# An antibody Fv at the surface of ZapA

The starting design is an antibody Fv that sits across a helix and a neighbouring pair of strands in ZapA, a bacterial cell division protein.

Target sequence: MNDHEQNLVRVTIYGHEYTVRAVADPDYINEVAAYVDERMRETELNLDGPQSPTRISILAAMSITDELFTEKRKRSSSLEQIEDRAVALSNLVDEVLESSFKD

Starting design: VH: QVQLVESGGGVVQPGGSLRLSCAASGFTLSKYSMHWVRQVPGKGLEWVAIIFHVRGSQYYADSVQGRFTISRDNSKKTLFLRMNSLRAEDTAVYYCAKASPPYYPYDYWGQGTLVTVSS VL: DIQMTQSPSTLSASVGDRVTITCRASQGVNKALAWYQQKPGKAPKLLIYKASTLDSGVPSRFSGSGSGTEFTLTITSLQPEDFATYYCQQTLRRFTFGQGTKVEIK

In silico complex, binder last:
Amino acid sequence: MNDHEQNLVRVTIYGHEYTVRAVADPDYINEVAAYVDERMRETELNLDGPQSPTRISILAAMSITDELFTEKRKRSSSLEQIEDRAVALSNLVDEVLESSFKD
Amino acid sequence: QVQLVESGGGVVQPGGSLRLSCAASGFTLSKYSMHWVRQVPGKGLEWVAIIFHVRGSQYYADSVQGRFTISRDNSKKTLFLRMNSLRAEDTAVYYCAKASPPYYPYDYWGQGTLVTVSS
Amino acid sequence: DIQMTQSPSTLSASVGDRVTITCRASQGVNKALAWYQQKPGKAPKLLIYKASTLDSGVPSRFSGSGSGTEFTLTITSLQPEDFATYYCQQTLRRFTFGQGTKVEIK
Repeated sequence: MNDHEQNLVRVTIYGHEYTVRAVADPDYINEVAAYVDERMRETELNLDGPQSPTRISILAAMSITDELFTEKRKRSSSLEQIEDRAVALSNLVDEVLESSFKD
Repeated sequence: QVQLVESGGGVVQPGGSLRLSCAASGFTLSKYSMHWVRQVPGKGLEWVAIIFHVRGSQYYADSVQGRFTISRDNSKKTLFLRMNSLRAEDTAVYYCAKASPPYYPYDYWGQGTLVTVSS
Repeated sequence: DIQMTQSPSTLSASVGDRVTITCRASQGVNKALAWYQQKPGKAPKLLIYKASTLDSGVPSRFSGSGSGTEFTLTITSLQPEDFATYYCQQTLRRFTFGQGTKVEIK
């Protein structure tokens, strides 16, 4: 019998509010949300002209993923797996960026 | 309780340099984005620079890009603005401000320090 | 950059008047909009953030409304201490301020 309740954590990312279910640590969820928010703002500052929030979020996710893979390479000798993933992600980004953000 | 105190303002000739300091107390400096804002006496407010808390990334208004540098020393709880190649239009009162996520209002401001650039 | 345009630039009012100041953004900023009050020789003071949330200790005669591109600061019964300059600021991108609205005694 498990009576654990998940907390609903209200976060704001790039001006939009979201509710996230968190089991143990609302402070951690807020820290993650703040990290994503800051990366989106940084990403937007490097772009010319108005951008859709969707495009900004995808570019921010790419930036965060690149940071993650870079840290993994520093700590691991398993570089071929990381390189394979980086190539796959690069192809996905090209497809997303070349498609219309009409949705 | 949060307190911000600017110092280092003064009179300088065009082309000169100054370094402003903002002593912070009552909060952990590295957990908040910190900003510089300036105001020409009798005129409006102009955002100058930000240092983001998570990565320490710095961004500047176009009017100061390449001439000003924002930085912080978390151990001394101090925010800095180094101003090089100063121009007459940089004459202003300079404020430091603390911004609170997620909407980043400036909930605490210093008293301001005057920078006068004149020949 | 997102330009913030306040209107009016100056307004004259008497104690007890209802005062309305508008702020228009050139692009949508959702609710990332703050209002500040500034008196001569003093630092600005935060009044409202998130478009409509009063900061702690701000009198209830102040209110904010709006979302996206159009925002309003209202003072429902102007007091002598409310003669000041008011600024809006968008905080979504590059943190730009409006030009300010000076509220003067009539």

Numbering is sequential along each chain and follows no antibody scheme. Binder residues are marked heavy-chain or light-chain; all others are ZapA's. Every structure and binding outcome here is computed, not measured.

CDR-H2 lies along the helix from Y35 to N46, a stretch rich in acidic side chains. CDR-L3 meets R41, E44 and L45, while CDR-H3 spans from D37 and R41 to T12 on a strand. CDR-L2 reaches E17. Each round modifies the best design so far, called the reference, and is judged against it.

## The light-chain contacts

In round 1, introducing light-chain K50N+T91L+R93K leaves predicted affinity about the same. Asparagine trades the salt bridge to E17 for a hydrogen bond, lysine preserves the salt bridge to E44, and light-chain L91 loses the backbone hydrogen bond to R41. The pose shifts, and CDR-H2 both gains and loses contacts, so the effects may cancel. The starting design remains the reference.

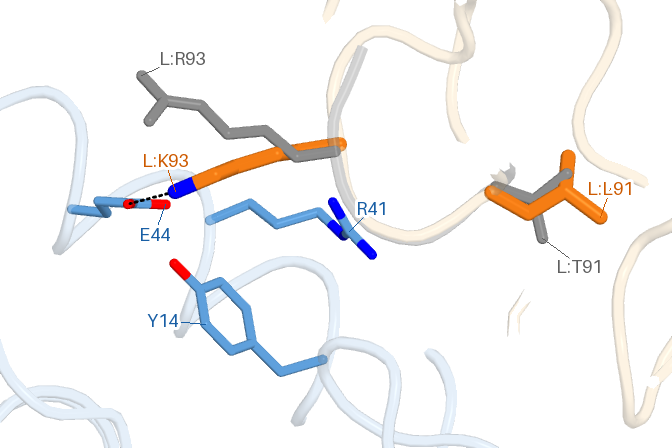
Light-chain R93K and T91L near Y14, R41 and E44, with the old binder laid onto the new pose, old side chains gray, new ones orange and target residues blue. Only one of the repeated predictions is pictured each time, with dashes for its possible hydrogen bonds; some don't hold up in repeat predictions, and the text doesn't count them.

## CDR-H2 and the acidic helix

In round 2, heavy-chain F52R+Y59M+Y104H produces far looser predicted binding than the reference and is dropped. The original rings rest against E38, R41, E42 and L45, and the two tyrosines hydrogen-bond to N46 and D37. The variant cannot be placed reliably on the target. Losing so much aromatic surface is a plausible cause, but no single substitution can be blamed.

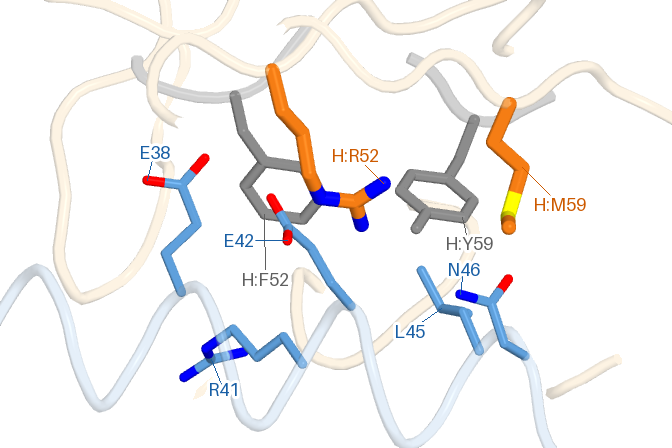
Heavy-chain F52R and Y59M with E38, R41, E42, L45 and N46.

Round 3's substitutions, heavy-chain R55G+Y59L with light-chain L92I, reduce predicted affinity and are not kept. Glycine cannot supply arginine's salt bridge to E42, and leucine lacks the hydroxyl that tyrosine offers N46. Whether isoleucine preserves the light-chain contacts with Y14 and R41 is unknown, because the variant's position is uncertain.

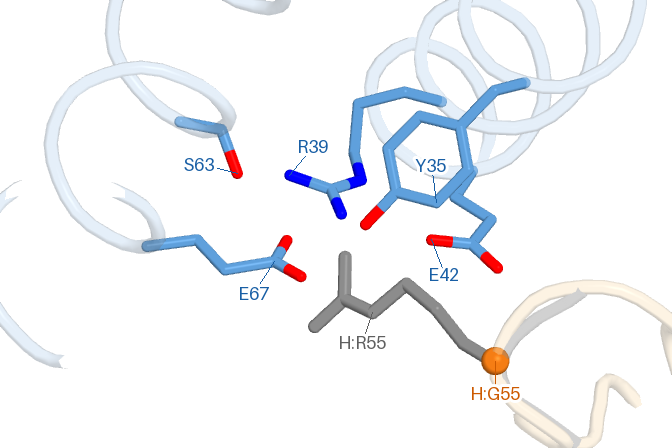
Heavy-chain R55G near Y35, R39 and E42, with the variant laid onto the earlier pose.

In round 4, the modelled interface for heavy-chain V54F is far better than the reference's. Valine touches Y35 and E38; phenylalanine also covers E31 and A34, while keeping the backbone hydrogen bond to E38. The broad ring probably buries more of the helix surface, outweighing the loss of the hydrogen bond from heavy-chain Y104 to D37. This variant becomes the reference.

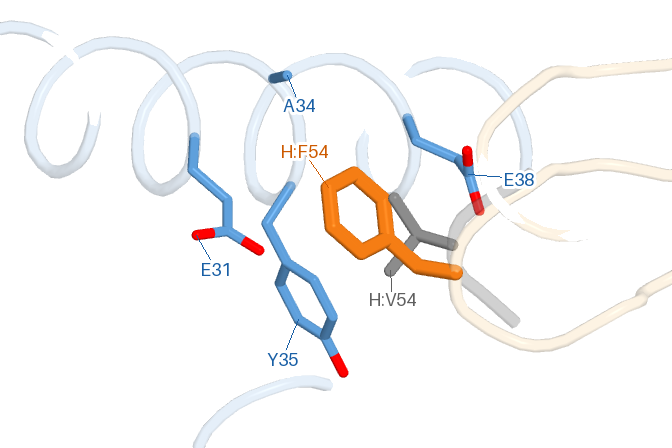
Heavy-chain V54F with E31, A34, Y35 and E38.

Following heavy-chain F52S in round 5, predicted binding is sharply reduced. Phenylalanine lies against E38, R41, E42 and L45, whereas serine only grazes E38. Heavy-chain Y59 also loses its hold on N46. Charged side chains have nonpolar stems, and these apparently join L45 in a surface that suits a large ring. The reference keeps its phenylalanine.

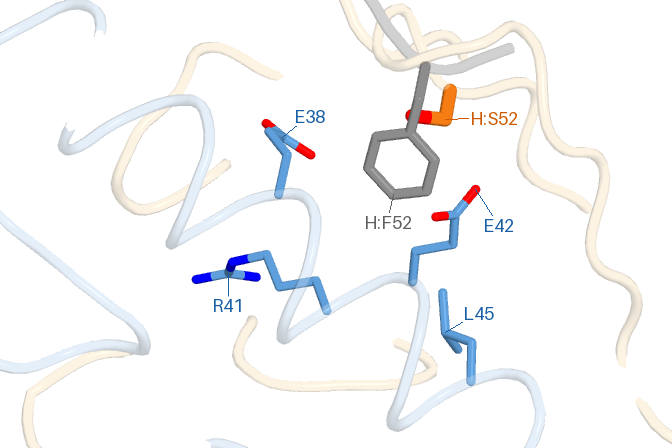
Heavy-chain F52S with E38, R41, E42 and L45.

The round 6 binder, with heavy-chain F52L and light-chain R93D, is a much weaker predicted hit and is discarded. No dependable pose emerges. Leucine may cover the helix less well than phenylalanine, and aspartate may be repelled by E44, against which arginine rests in the reference. The two effects cannot be separated.

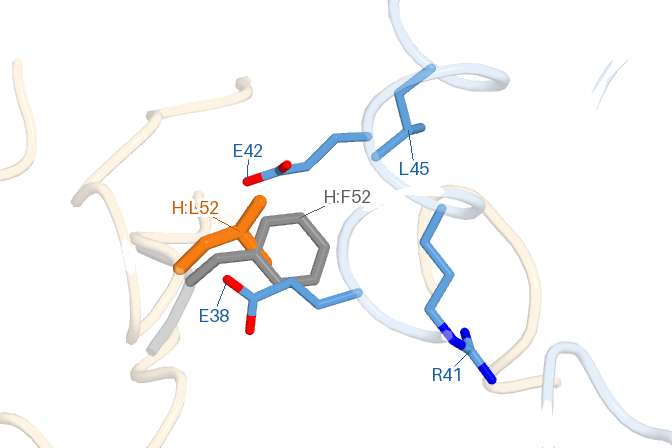
Heavy-chain F52L near E38, R41, E42 and L45, with the variant laid onto the earlier pose.

## Between the strands and the helix

In round 7, introducing heavy-chain P102E with light-chain L92F leaves expected affinity roughly unchanged. Glutamate still touches T12 and adds a hydrogen bond to it, but loses the backbone bond to R41. Phenylalanine keeps its own backbone bond to R41 and gives up leucine's packing against Y14. Heavy-chain Y103 and Y104 gain hydrogen bonds to E17 and D37, respectively. The exchanges seem to balance, and the reference stands.

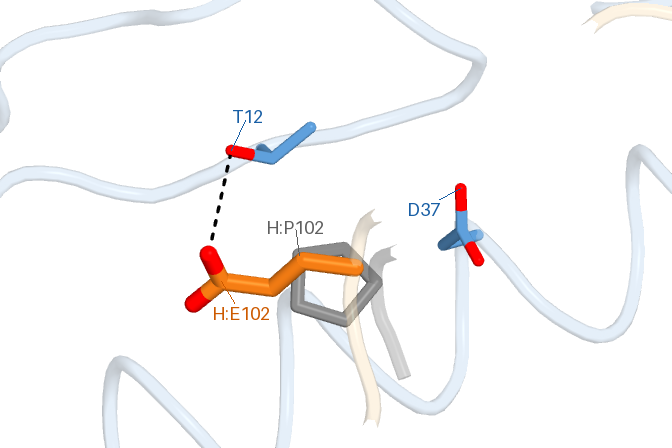
Heavy-chain P102E with T12 and D37.

In round 8, light-chain N30Y+R93N produces tighter predicted binding than the reference. Tyrosine extends the contact at G15 to H16. Where arginine simply leans on E44, asparagine hydrogen-bonds to E44 and the R41 backbone, and fits against R41 and L45. Its short amide may suit this spot better than a long charged chain, although either substitution could drive the gain. Heavy-chain Y103 and Y104 also pick up hydrogen bonds to E17 and D37. Both substitutions are carried forward.

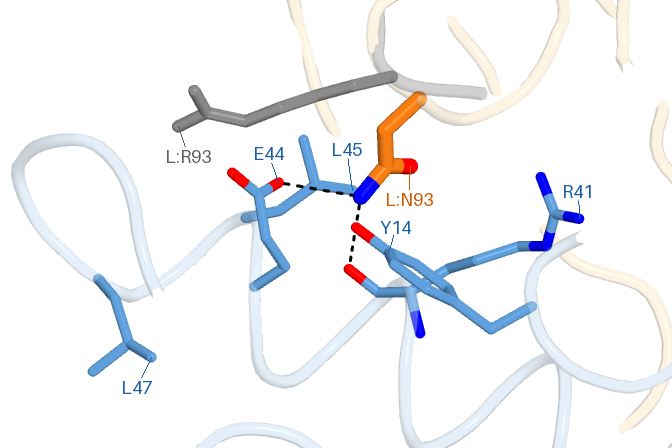
Light-chain R93N with Y14, R41, E44 and L45.

## CDR-H2, CDR-H3 and their neighbours

Round 9's substitutions, heavy-chain R55L+Y104P with light-chain K50R, reduce predicted affinity. Leucine forfeits the salt bridge to E42, while proline loses the hydrogen bond to D37 and most of the contact with R41. The light-chain arginine maintains the salt bridge to E17, so the heavy-chain losses are the likelier cause. None of the three is kept.

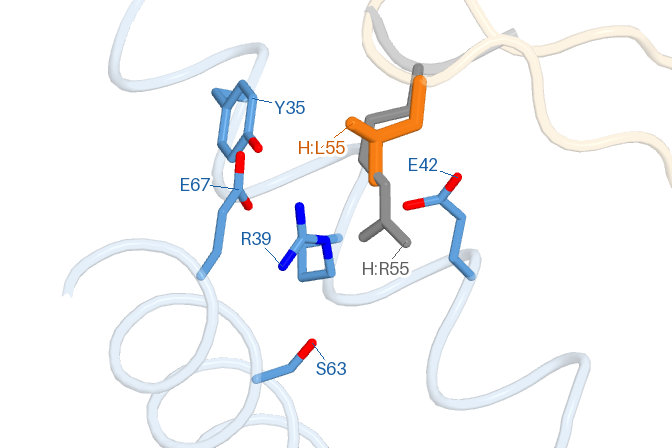
Heavy-chain R55L with Y35, R39, E42 and E67.

In round 10, the computed interface for heavy-chain F54M+Y103S+Y104L is worse, so the reference holds. Methionine no longer reaches E31, serine loses T12 and E17, and leucine stays against R41 but cannot hydrogen-bond to D37. New light-chain contacts with G15 and T12 apparently do not make up for removing these rings.

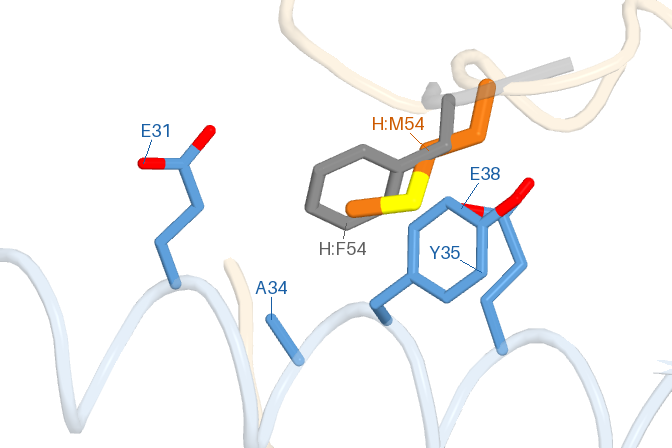
Heavy-chain F54M with E31, A34, Y35 and E38.

Following heavy-chain Y104N with light-chain K50F+L92E in round 11, predicted binding falls steeply, and the set is dropped. With no trustworthy pose, the explanation must come from the old contacts. The substitutions remove the tyrosine at D37 and R41, erase the charge paired with E17, and put an acid where leucine meets Y14. Any of these could contribute.

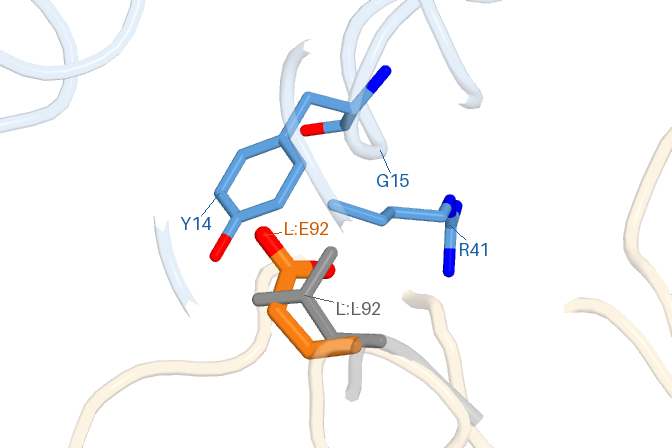
Light-chain L92E near Y14, G15 and R41, with the variant laid onto the earlier pose.

The round 12 binder, with heavy-chain F52A+F54V+Y103Q, is a weaker predicted hit and is set aside. Alanine retains only E38 from the old ring's footprint, glutamine scarcely reaches T12 and E17, and heavy-chain Y59 loses E42 and N46. Valine here touches the same residues as the phenylalanine it replaces. Heavy-chain R55 gains contacts with Y35 and E38, which may soften the loss.

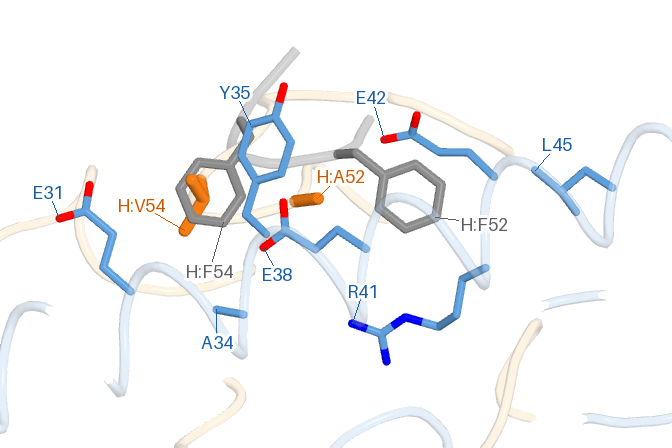
Heavy-chain F54V and F52A with E31, A34, Y35, E38, R41, E42 and L45.

In round 13, introducing heavy-chain F54R lowers predicted affinity. Arginine keeps the packing against A34, Y35 and E38 and forms salt bridges with E31 and E38. However, heavy-chain H53 loses its backbone bond to E38, and light-chain N93 loses its contacts with R41. Exposed salt bridges often barely repay the cost of shedding water, which may be why matching the charge does less than covering the surface with a ring. Phenylalanine stays.

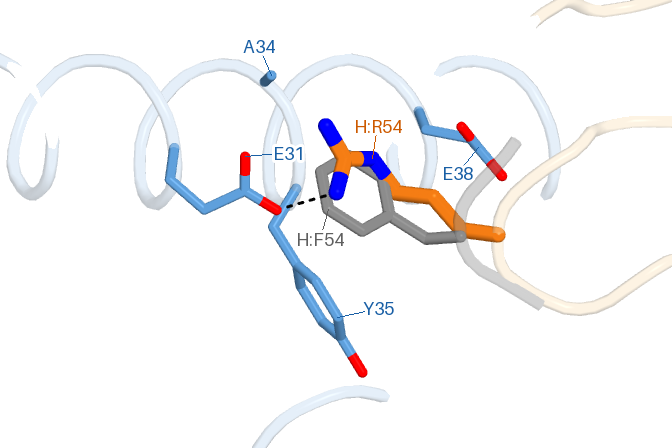
Heavy-chain F54R with E31, A34, Y35 and E38.

## The strand surface and the E44 edge

In round 14, heavy-chain P102K+Y103W with light-chain Q27R produces tighter modelled binding than the reference. Lysine touches T12, as proline does. Tryptophan gives up tyrosine's hydrogen bond to E17 but spreads across T12, G15 and E17. In the light chain, a glutamine that only brushes P50 becomes an arginine forming a salt bridge with E44. Wider packing and the new charge pair are both plausible contributors, and all three substitutions enter the reference.

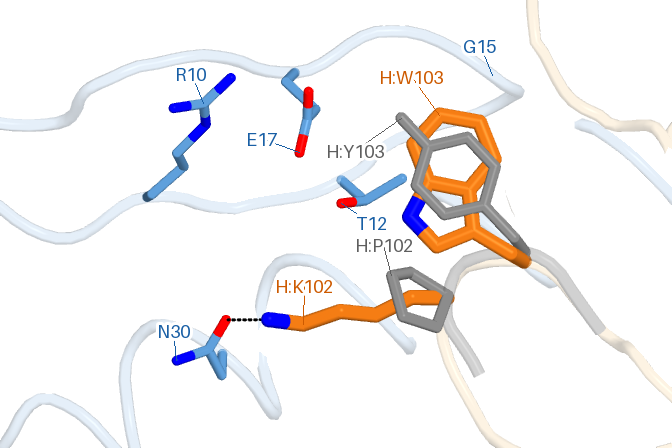
Heavy-chain Y103W and P102K with R10, T12, G15 and E17.

Round 15's substitutions, heavy-chain Y59N+W103S with light-chain N93V, reduce expected affinity and are not retained. The new asparagine keeps L45 but loses E42 and N46, and serine leaves the strands largely uncovered. Valine sits against E44 and L45 but has no side-chain group to hydrogen-bond with E44 or the R41 backbone. Added light-chain contacts at Y14 and G15 seem insufficient to compensate.

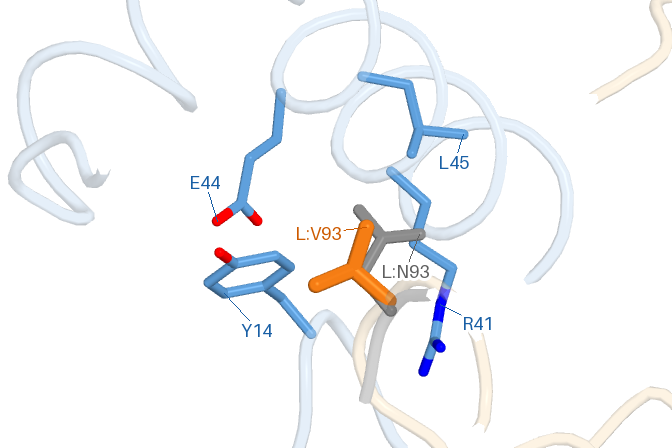
Light-chain N93V with Y14, R41, E44 and L45.

## The helix around Y35 and L45

In round 16, the predicted interface for heavy-chain F54L is worse, and the reference is unchanged. Leucine preserves the contacts with A34, Y35 and E38 but falls short of E31. Since arginine reaches E31 and also does worse, neither reach nor hydrophobicity alone seems enough. The flat aromatic face probably matters.

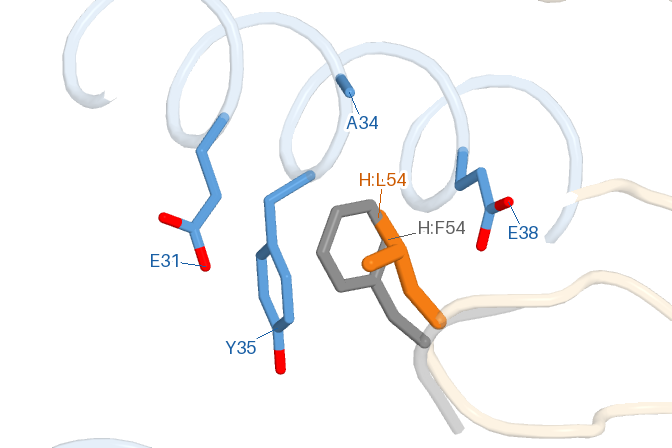
Heavy-chain F54L with E31, A34, Y35 and E38.

Following light-chain R94F in round 17, predicted binding is greatly reduced, and arginine is retained. Both side chains lie against L45. The neighbouring light-chain N93 gains packing against E44 but loses its packing and hydrogen bond at R41, suggesting a disturbed loop. The contacts do not fully explain so large a drop.

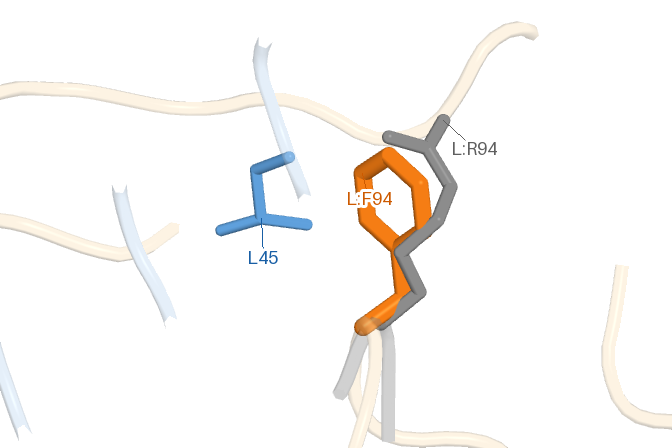
Light-chain R94F with L45.

## The whole interface

The best design is the reference from round 14, carrying heavy-chain V54F+P102K+Y103W and light-chain Q27R+N30Y+R93N. Its interface is modelled with confidence, and its predicted binding is far better than the starting design's.

Final design: VH: QVQLVESGGGVVQPGGSLRLSCAASGFTLSKYSMHWVRQVPGKGLEWVAIIFHFRGSQYYADSVQGRFTISRDNSKKTLFLRMNSLRAEDTAVYYCAKASPKWYPYDYWGQGTLVTVSS VL: DIQMTQSPSTLSASVGDRVTITCRASRGVYKALAWYQQKPGKAPKLLIYKASTLDSGVPSRFSGSGSGTEFTLTITSLQPEDFATYYCQQTLNRFTFGQGTKVEIK

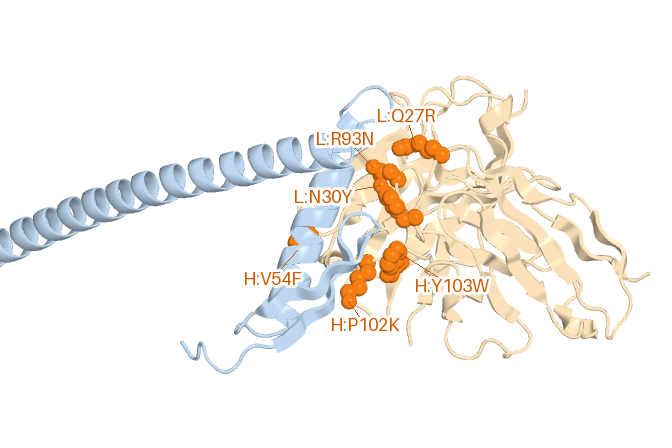
The final complex, with ZapA pale blue, the binder pale orange and side chains that differ from the start as orange spheres.

The predictions favor aromatic rings against ZapA's helix, despite its many charges. The clearest evidence, from single substitutions, supports heavy-chain F52 over E38, R41, E42 and L45, heavy-chain F54 over E31, A34, Y35 and E38, and keeping light-chain R94 beside L45.

Grouped substitutions give less certain support to large aromatics near the strands and their connecting loop, at heavy-chain W103 and light-chain Y30. They also favor hydrogen-bonding side chains at heavy-chain Y59 and Y104 and light-chain N93, and positive charges at heavy-chain R55 and light-chain R27, facing E42 and E44. Heavy-chain position 102 appears tolerant of either charge.

The predictions disfavor shrinking heavy-chain F52, replacing heavy-chain F54 with an aliphatic side chain or arginine, putting phenylalanine at light-chain position 94, and removing several interface rings at once.